Student: What is the target, and where does the binder sit on it?

Tutor: It is an acyl-CoA thioesterase from Pseudomonadota. The binder, a 66-residue miniprotein, lays its first strand along a target strand and rests its first helix against that strand and a neighbouring target helix. Every structure and every effect on binding here is a computational prediction, not a measurement.

Student: The target sequence is: MSDSGQDLHASGMLAPFKYYLCVRYGECDAQNVVFNARYGDYIDVACMEFFRSLGYTHGDDGLEVQLVKQTTEWMAASRYHDILEISLWVSKVGNTSFIVQAEFRHAGREKVVAQSETVYVRVHSSTKQKFPLTPEMKTKLLQGAPGIKVDHAGMLT

The starting binder, our first incumbent, is: MTMLDAAAMFRATPEVQRKSAGAEKISLTSEPVEEDDGVYVDQIVRVIHQDGDDDVLTARVMIQRN

Predicted starting complex, target first:
């Protein structure tokens, strides 16, 4: 564990949760390149699957979140029919908030083609007001879902 | 309008597109800001060029009126 205890994945100590999707034609610009806004959608879907893998549902008895900051960096293009491998882990947990890291790769390749940092806060489902993460949630979020893969691309048949 | 919608719109502007052509890395950060008259999103695009220099472009846009 680092002195801060905030990001175990950065040290390579935990296998990350992985989500797989296939880029579809409607997600690409006129040059068949996946464009900017779609990565936000990919992160949203991957994160929902990540929370589900931790056993959380929506609502006040589960984990309802609101996105309050996102930084995305693109280092290489993705194109129609690429399979994206999205690795997710939590790098920091606060009282009501947590930070999810995402690394995008073309499946089977080591180079990171995009990455993001997303800050979520836990909210009440109806009022959207913040309320604290439970100690169990903080532990589960930091542990992540090591070795778990969710394949919406048919990659892991 | 959502924060992700506002980010997509800024990323797609001609100035950001022009500055980011041929870049080594492009970064976009979006953060909501509450003001008396509504909710805004502050947006920062940082373009890292092959030679290590960067360009920084910013915008603030209202996404919810109070």
């Amino acid at each position: 564990m680092s002195d801060s205890g905030q990001d175990l994945h950065a040290s390579g100590m935990l296998a990350p949760f992985k989500y797989y999707l296939c880029v579809r034609y409607g997600e690409c610009d006129a040059q068949n390149v996946v464009f900017n806004a779609r990565y936000g959608d990919y992160i949203d879907v991957a994160c929902m699957e990540f929370f589900r893998s931790l056993g959380y549902t929506h609502g006040d008895d589960g984990l309802e979140v609101q996105l309050v900051k996102q930084t995305t960096e693109w280092m290489a293009a993705s194109r129609y029919h690429d399979i994206l491998e999205i690795s997710l882990w939590v790098s920091k947990v606060g009282n009501t908030s947590f930070i999810v890291q995402a690394e995008f790769r073309h499946a089977g390749r080591e180079k990171v083609v995009a990455q993001s940092e997303t800050v979520y806060v836990r909210v009440h489902s109806s009022t959207k007001q913040k309320f604290p993460l439970t100690p169990e949630m903080k532990t589960k979020l930091l542990q992540g879902a090591p070795g778990i893969k969710v394949d919406h691309a048919g990659m892991l048949t | 309008m959502t924060m992700l919608d506002a980010a997509a719109m800024f990323r797609a502007t001609p100035e950001v597109q022009r500055k980011s052509a041929g870049a080594e890395k492009i970064s976009l950060t979006s953060e909501p800001v509450e003001e008396d008259d509504g909710v805004y999103v502050d947006q920062i695009v940082r373009v890292i060029h092959q030679d290590g220099d960067d360009d920084v472009l910013t915008a603030r846009v209202m996404i919810q009126r109070n």

Binder Ile26 lies against target Trp74 and shares a backbone hydrogen bond with it. Does Ile26 to Gln reduce binding?

Tutor: Yes, it is predicted to reduce it. The variant has no reliable placement on the target. Glutamine can make the same backbone bond, so the likely cost is a polar amide replacing hydrocarbon beside the indole ring.

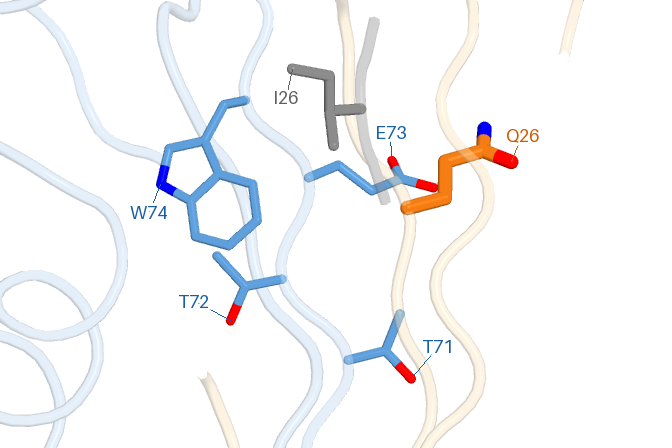
Ile26 to Gln, overlaid on the incumbent's pose, with the old side chain gray, the new one orange and target Thr71 through Trp74 blue. In every panel, a dashed line is a polar contact in that particular model; some don't hold up in repeat predictions, and the text doesn't count them.

Student: Binder Ser27 touches target Glu73. Does Ser27 to Asn compromise recognition?

Tutor: Yes, predicted recognition suffers, and the binding arrangement becomes uncertain. Both residues are small and polar, and the contacts do not explain the loss.

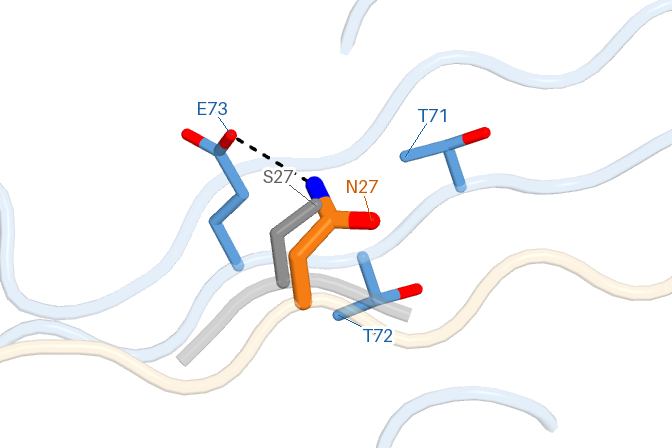
Ser27 to Asn, with target Thr71, Thr72 and Glu73.

Student: Binder Arg11 touches target Asn36. Binder Leu28 meets target Trp74 and pairs its backbone with target Thr72, while binder Thr29 contacts target Lys69 and hydrogen-bonds to target Thr71. Would you expect Arg11 to Lys, Leu28 to Phe and Thr29 to Ser together to loosen the hold?

Tutor: Yes, the modelled hold loosens. There is no trustworthy complex to inspect, and this step cannot assign blame among the three edits.

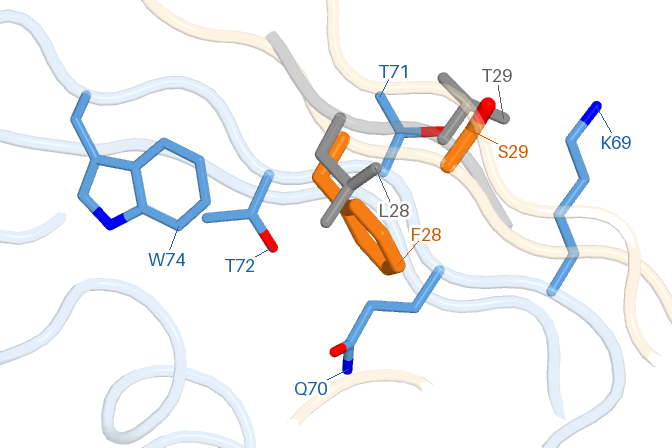
Leu28 to Phe and Thr29 to Ser, with target Lys69, Thr71, Thr72 and Trp74.

Student: Take Leu28 to Phe alone, at that contact with target Trp74. Is it beneficial, detrimental or neutral?

Tutor: Detrimental, by prediction, again without a dependable pose. Phenylalanine is still hydrophobic, so perhaps its broad, rigid ring does not fit the space leucine occupies.

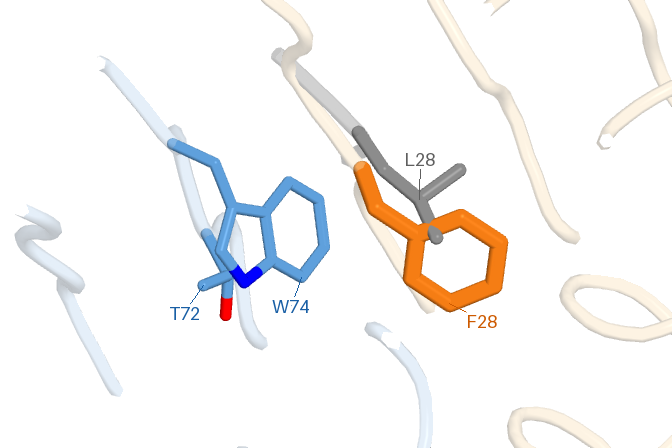
Leu28 to Phe, beside target Thr72 and Trp74.

Student: How would binding shift with Leu28 to Lys, at the same spot by target Thr72 and Trp74?

Tutor: It is expected to weaken, and no convincing complex forms. Tucking a charged amine against the tryptophan would probably strip it of water without supplying an opposite charge.

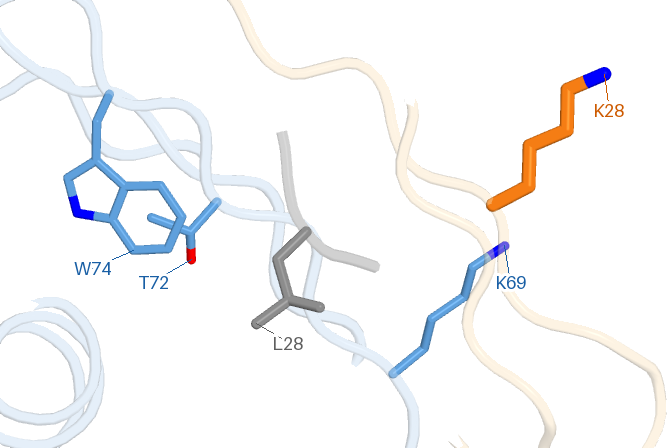
Leu28 to Lys, overlaid on the incumbent's pose, with target Lys69, Thr72 and Trp74.

Student: Does Leu28 to Ile, which offers target Trp74 an isomer of the old side chain, reduce binding?

Tutor: Yes, computed binding drops, and the binder's position is unresolved. Size and hydrophobicity hardly change, which points to shape: isoleucine branches right next to the backbone, and leucine one carbon farther out.

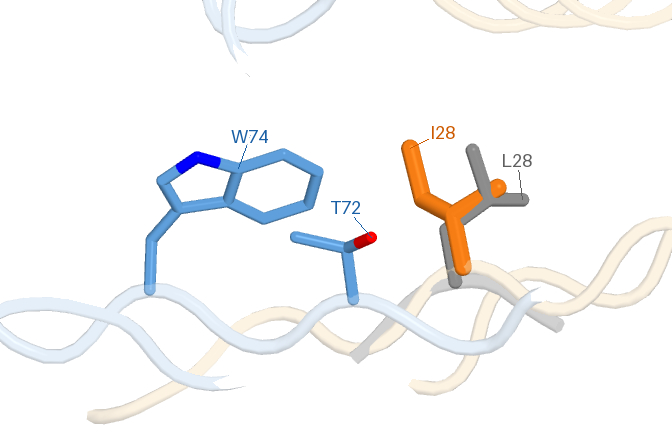
Leu28 to Ile, with target Thr72 and Trp74.

Student: Does Leu28 to Val, a shorter side chain for that Trp74 contact on the target, compromise recognition?

Tutor: Yes, recognition is compromised in the prediction, with no settled pose. Valine branches early and has less reach. Taken together, these steps suggest that the position needs leucine's particular shape as well as its greasiness.

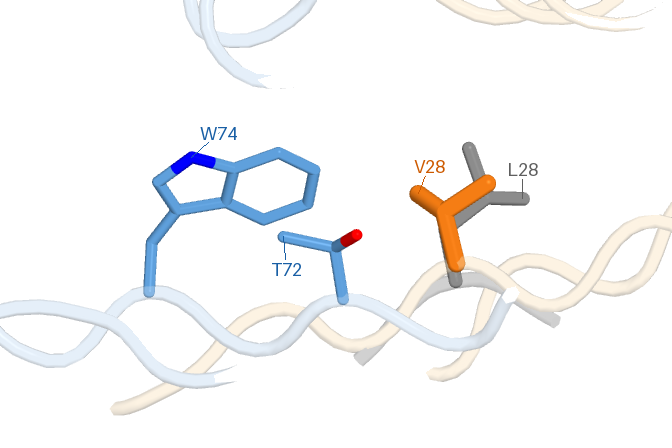
Leu28 to Val, with target Thr72 and Trp74.

Student: Back to binder Ile26, also against target Trp74. Would you expect Ile26 to Ser to loosen the hold?

Tutor: Yes, the predicted hold loosens, and the new contacts cannot be read with confidence. Serine is small and polar, so it probably leaves the ring poorly covered.

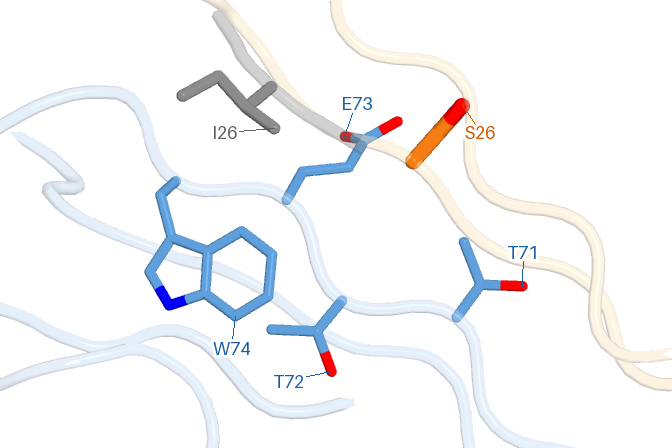
Ile26 to Ser, overlaid on the incumbent's pose, with target Thr71 through Trp74.

Student: Binder Glu24 only grazes target Trp74 and Met75. Choose a label for Glu24 to Tyr: beneficial, detrimental or neutral.

Tutor: Neutral, as computed, so the incumbent stays. The tyrosine just brushes target Met75. This position seems too peripheral for the lost charge or added ring to matter.

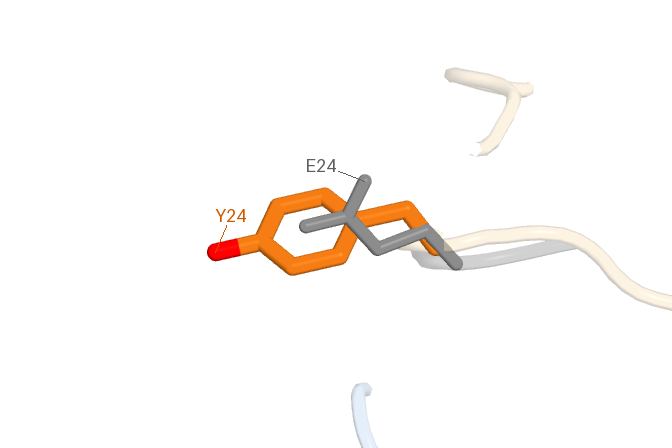
Glu24 to Tyr, with no target residue near enough to draw.

Student: Binder Gln17, in the second helix, has no consistent contact with the target. How would binding shift with Gln17 to Ile?

Tutor: Predicted binding hardly shifts, and the edit is not kept. Isoleucine finds no steady partner either. Elsewhere, binder Pro32 gains contact with target Leu67, while binder Ala8, Arg11 and Ser27 lose theirs with target Ala37, Asn36 and Glu73 respectively, to little net effect.

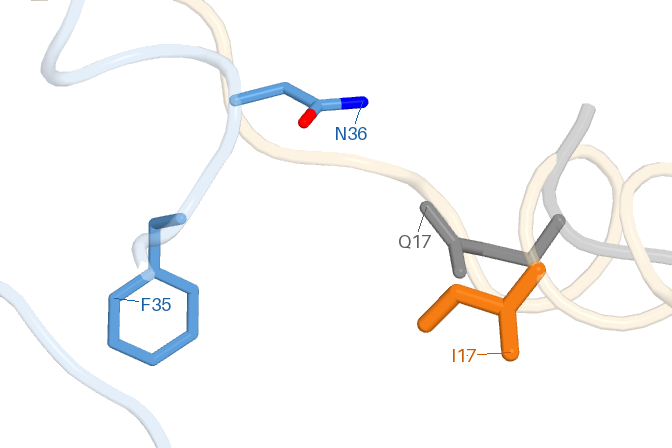
Gln17 to Ile, with target Phe35 and Asn36.

Student: Binder Leu4, in the first helix, rests on target Gly40 and Leu67. Binder Leu28 meets target Trp74, and binder Ser30 pairs its backbone with target Gln70. Does combining Leu4 to Gln, Leu28 to Val and Ser30 to Pro reduce binding?

Tutor: Yes, it reduces modelled binding and leaves no credible pose. The valine is already unfavorable alone. Glutamine may spoil a hydrophobic contact, and proline lacks the backbone amide hydrogen used in strand pairing, but neither is tested separately.

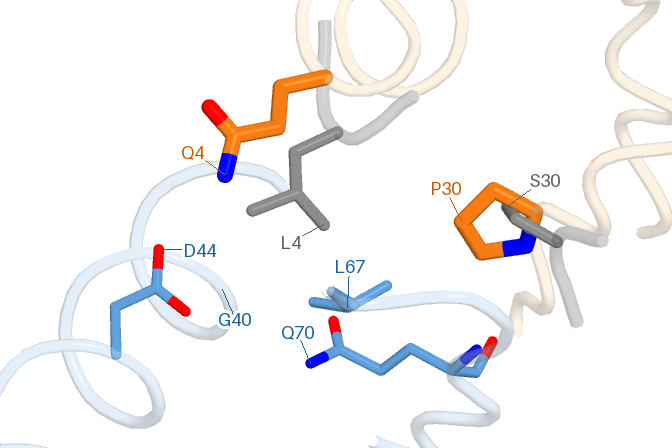
Leu4 to Gln and Ser30 to Pro, overlaid on the incumbent's pose, with target Gly40, Asp44, Leu67 and Gln70.

Student: Binder Arg11, in the first helix, leans on target Asn36. Does Arg11 to Leu compromise recognition?

Tutor: No, predicted recognition improves greatly, and this becomes the incumbent. Leu11 settles against target Ala37 and Trp74. Binder Ala8 and Thr29 lose their packing against target Ala37 and Thr71 respectively, apparently an affordable price. A compact hydrophobic side chain probably suits this patch better than a long charged one, joining binder Ile26 and Leu28 around the tryptophan.

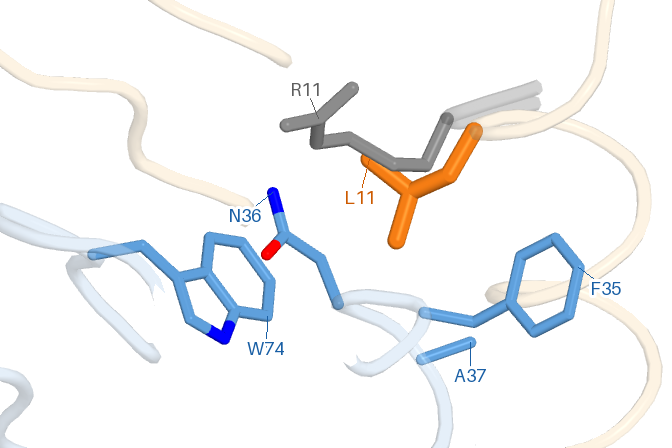
Arg11 to Leu, with target Phe35, Asn36, Ala37 and Trp74.

Student: In this incumbent, binder Ile26 keeps its packing and backbone bond with target Trp74. Would you expect Ile26 to Lys to loosen the hold?

Tutor: Yes, the computed hold loosens sharply, and the binder has no reliable placement. As with glutamine and serine, the likely trouble is a water-loving group in a hydrophobic cluster.

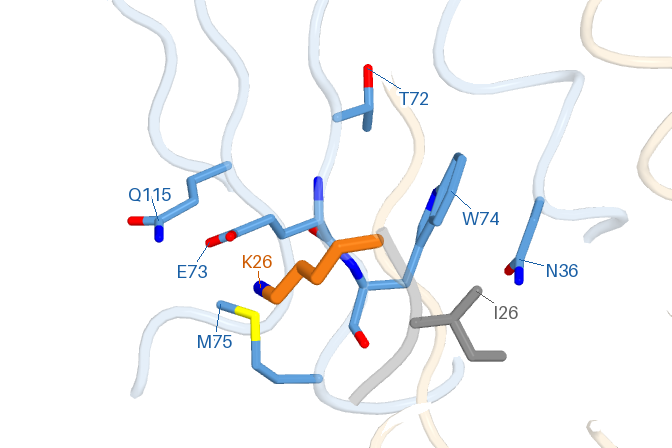
Ile26 to Lys, overlaid on the incumbent's pose, with target residues including Asn36, Glu73 and Trp74.

Student: Binder Lys25 lies against target Glu73 and Met75, forming a salt bridge with the glutamate. Is Lys25 to Arg beneficial, detrimental or neutral?

Tutor: Neutral in the prediction, so lysine stays. Arginine keeps the same contacts and salt bridge, suggesting that either long, positive side chain serves.

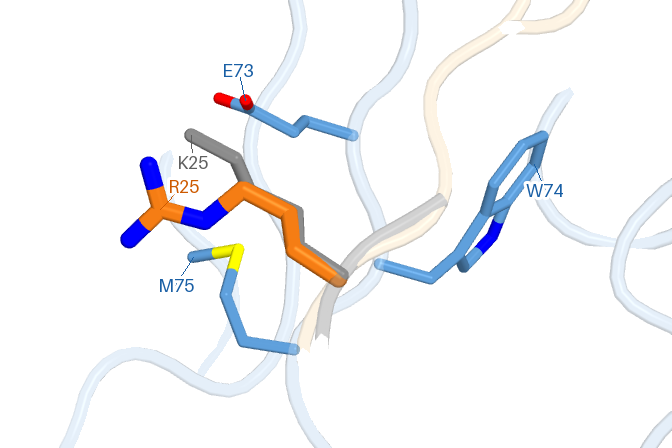
Lys25 to Arg, with target Glu73, Trp74 and Met75.

Student: Binder Glu24 skims target Trp74 and Met75, binder Ile26 sits on that tryptophan, and binder Asp54, in the third strand, has no regular target contact. How would binding shift with Glu24 to Arg, Ile26 to Met and Asp54 to Arg?

Tutor: It is predicted to strengthen, and all three enter the incumbent. Met26 preserves the backbone bond and packing with target Trp74, Arg24 only brushes target Met75, and Arg54 has no steady partner. Flexible, hydrophobic methionine may mould better to the ring, or the more positive overall charge may help. The contacts barely change, so no single edit earns the credit.

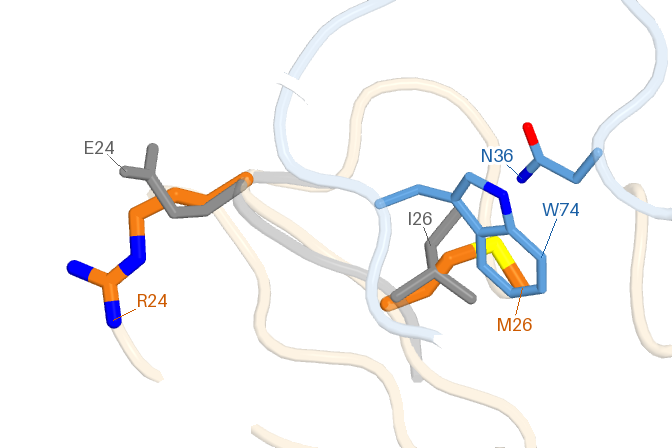
Ile26 to Met and Glu24 to Arg, with target Asn36 and Trp74.

Student: Binder Ser27 touches target Glu73, binder Ser30 pairs with target Gln70, and binder Glu31 lies against target Lys69. Does combining Ser27 to Asn, Ser30 to Tyr and Glu31 to Gln reduce binding?

Tutor: Yes, predicted binding falls steeply, and the binder docks differently. Asn27 hydrogen-bonds to target Thr71, Tyr30 touches target Leu67 and pairs its backbone with target Val68, and Gln31 has no stable contact. The strand seems to have slipped out of register, so new contacts need not mean a better interface. Asn27 is unfavorable alone in an earlier step, but its share here is unknown.

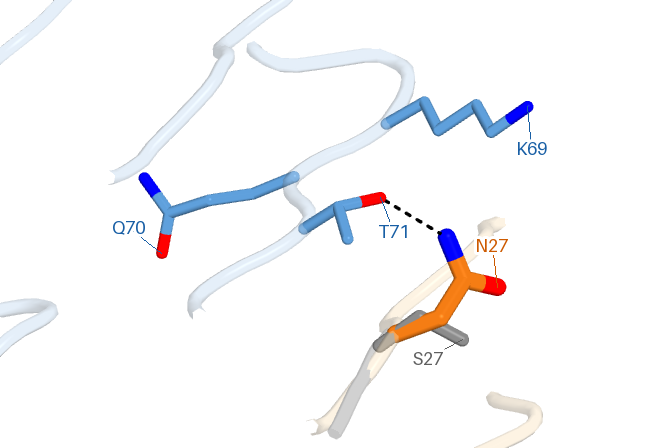
Ser27 to Asn, with the incumbent overlaid on the new pose, beside target Lys69, Gln70 and Thr71.

Student: Binder Pro32, farther along the first strand, rests on target Val68. Does Pro32 to Arg compromise recognition?

Tutor: No, modelled recognition improves, and the edit is kept. Arg32 still touches target Val68 and now makes a backbone hydrogen bond with it, while also lying against and hydrogen-bonding to target Gln66. Binder Met3 gains contact with target Val68 too. Replacing proline supplies an amide hydrogen, which probably extends the strand pairing, though the arginine side chain may contribute as well.

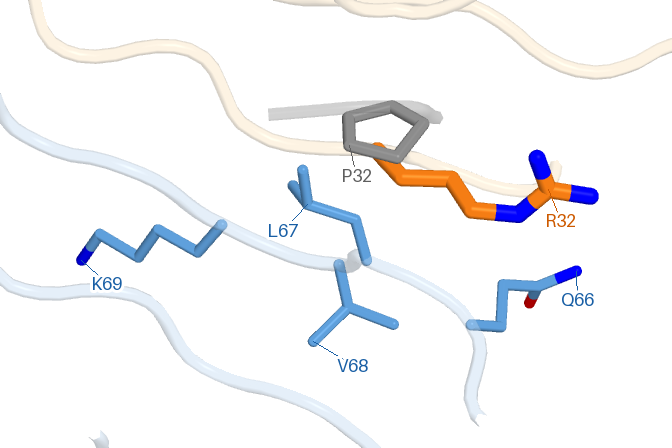
Pro32 to Arg, with target Gln66, Leu67, Val68 and Lys69.

Student: Which design is best overall?

Tutor: The one carrying Arg11 to Leu, Glu24 to Arg, Ile26 to Met, Pro32 to Arg and Asp54 to Arg. It is predicted to bind far better than the start, with a confidently modelled interface.

Its sequence is: MTMLDAAAMFLATPEVQRKSAGARKMSLTSERVEEDDGVYVDQIVRVIHQDGDRDVLTARVMIQRN

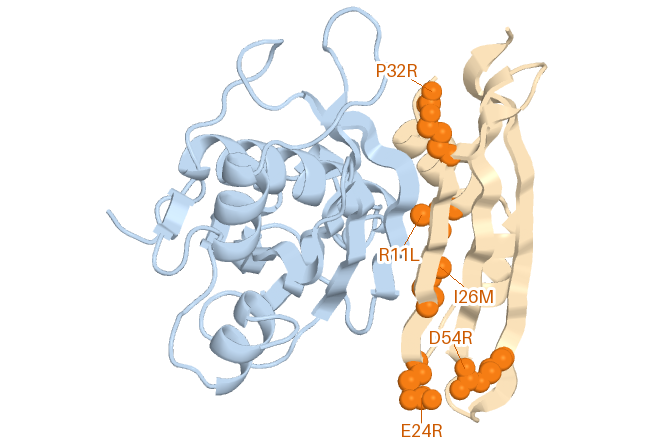
The whole final complex, with the target pale blue, the binder pale orange and side chains that differ from the start as orange spheres.

Student: So what does this target want from a binder?

Tutor: The predictions favor a hydrophobic cluster around target Trp74, made of leucine at binder position 11, methionine or isoleucine at 26, and leucine at 28. In the best design, binder Leu11 also reaches target Phe35, Asn36 and Ala37, binder Met3 covers target Leu67 and Val68, and binder Leu4 rests on target Gly40.

They also favor a long paired strand, with binder positions 26, 28, 30 and 32 bonded through the backbone to target Trp74, Thr72, Gln70 and Val68. Arginine suits binder position 32, beside target Gln66, and lysine or arginine at binder position 25 complements target Glu73. Binder positions 17 and 24 appear more tolerant.

On the binder, the predictions argue against arginine at 11, polar or charged residues at 26, aromatic, charged or early-branching residues at 28, asparagine at 27, proline within the pairing strand, and combinations that shift that strand's register.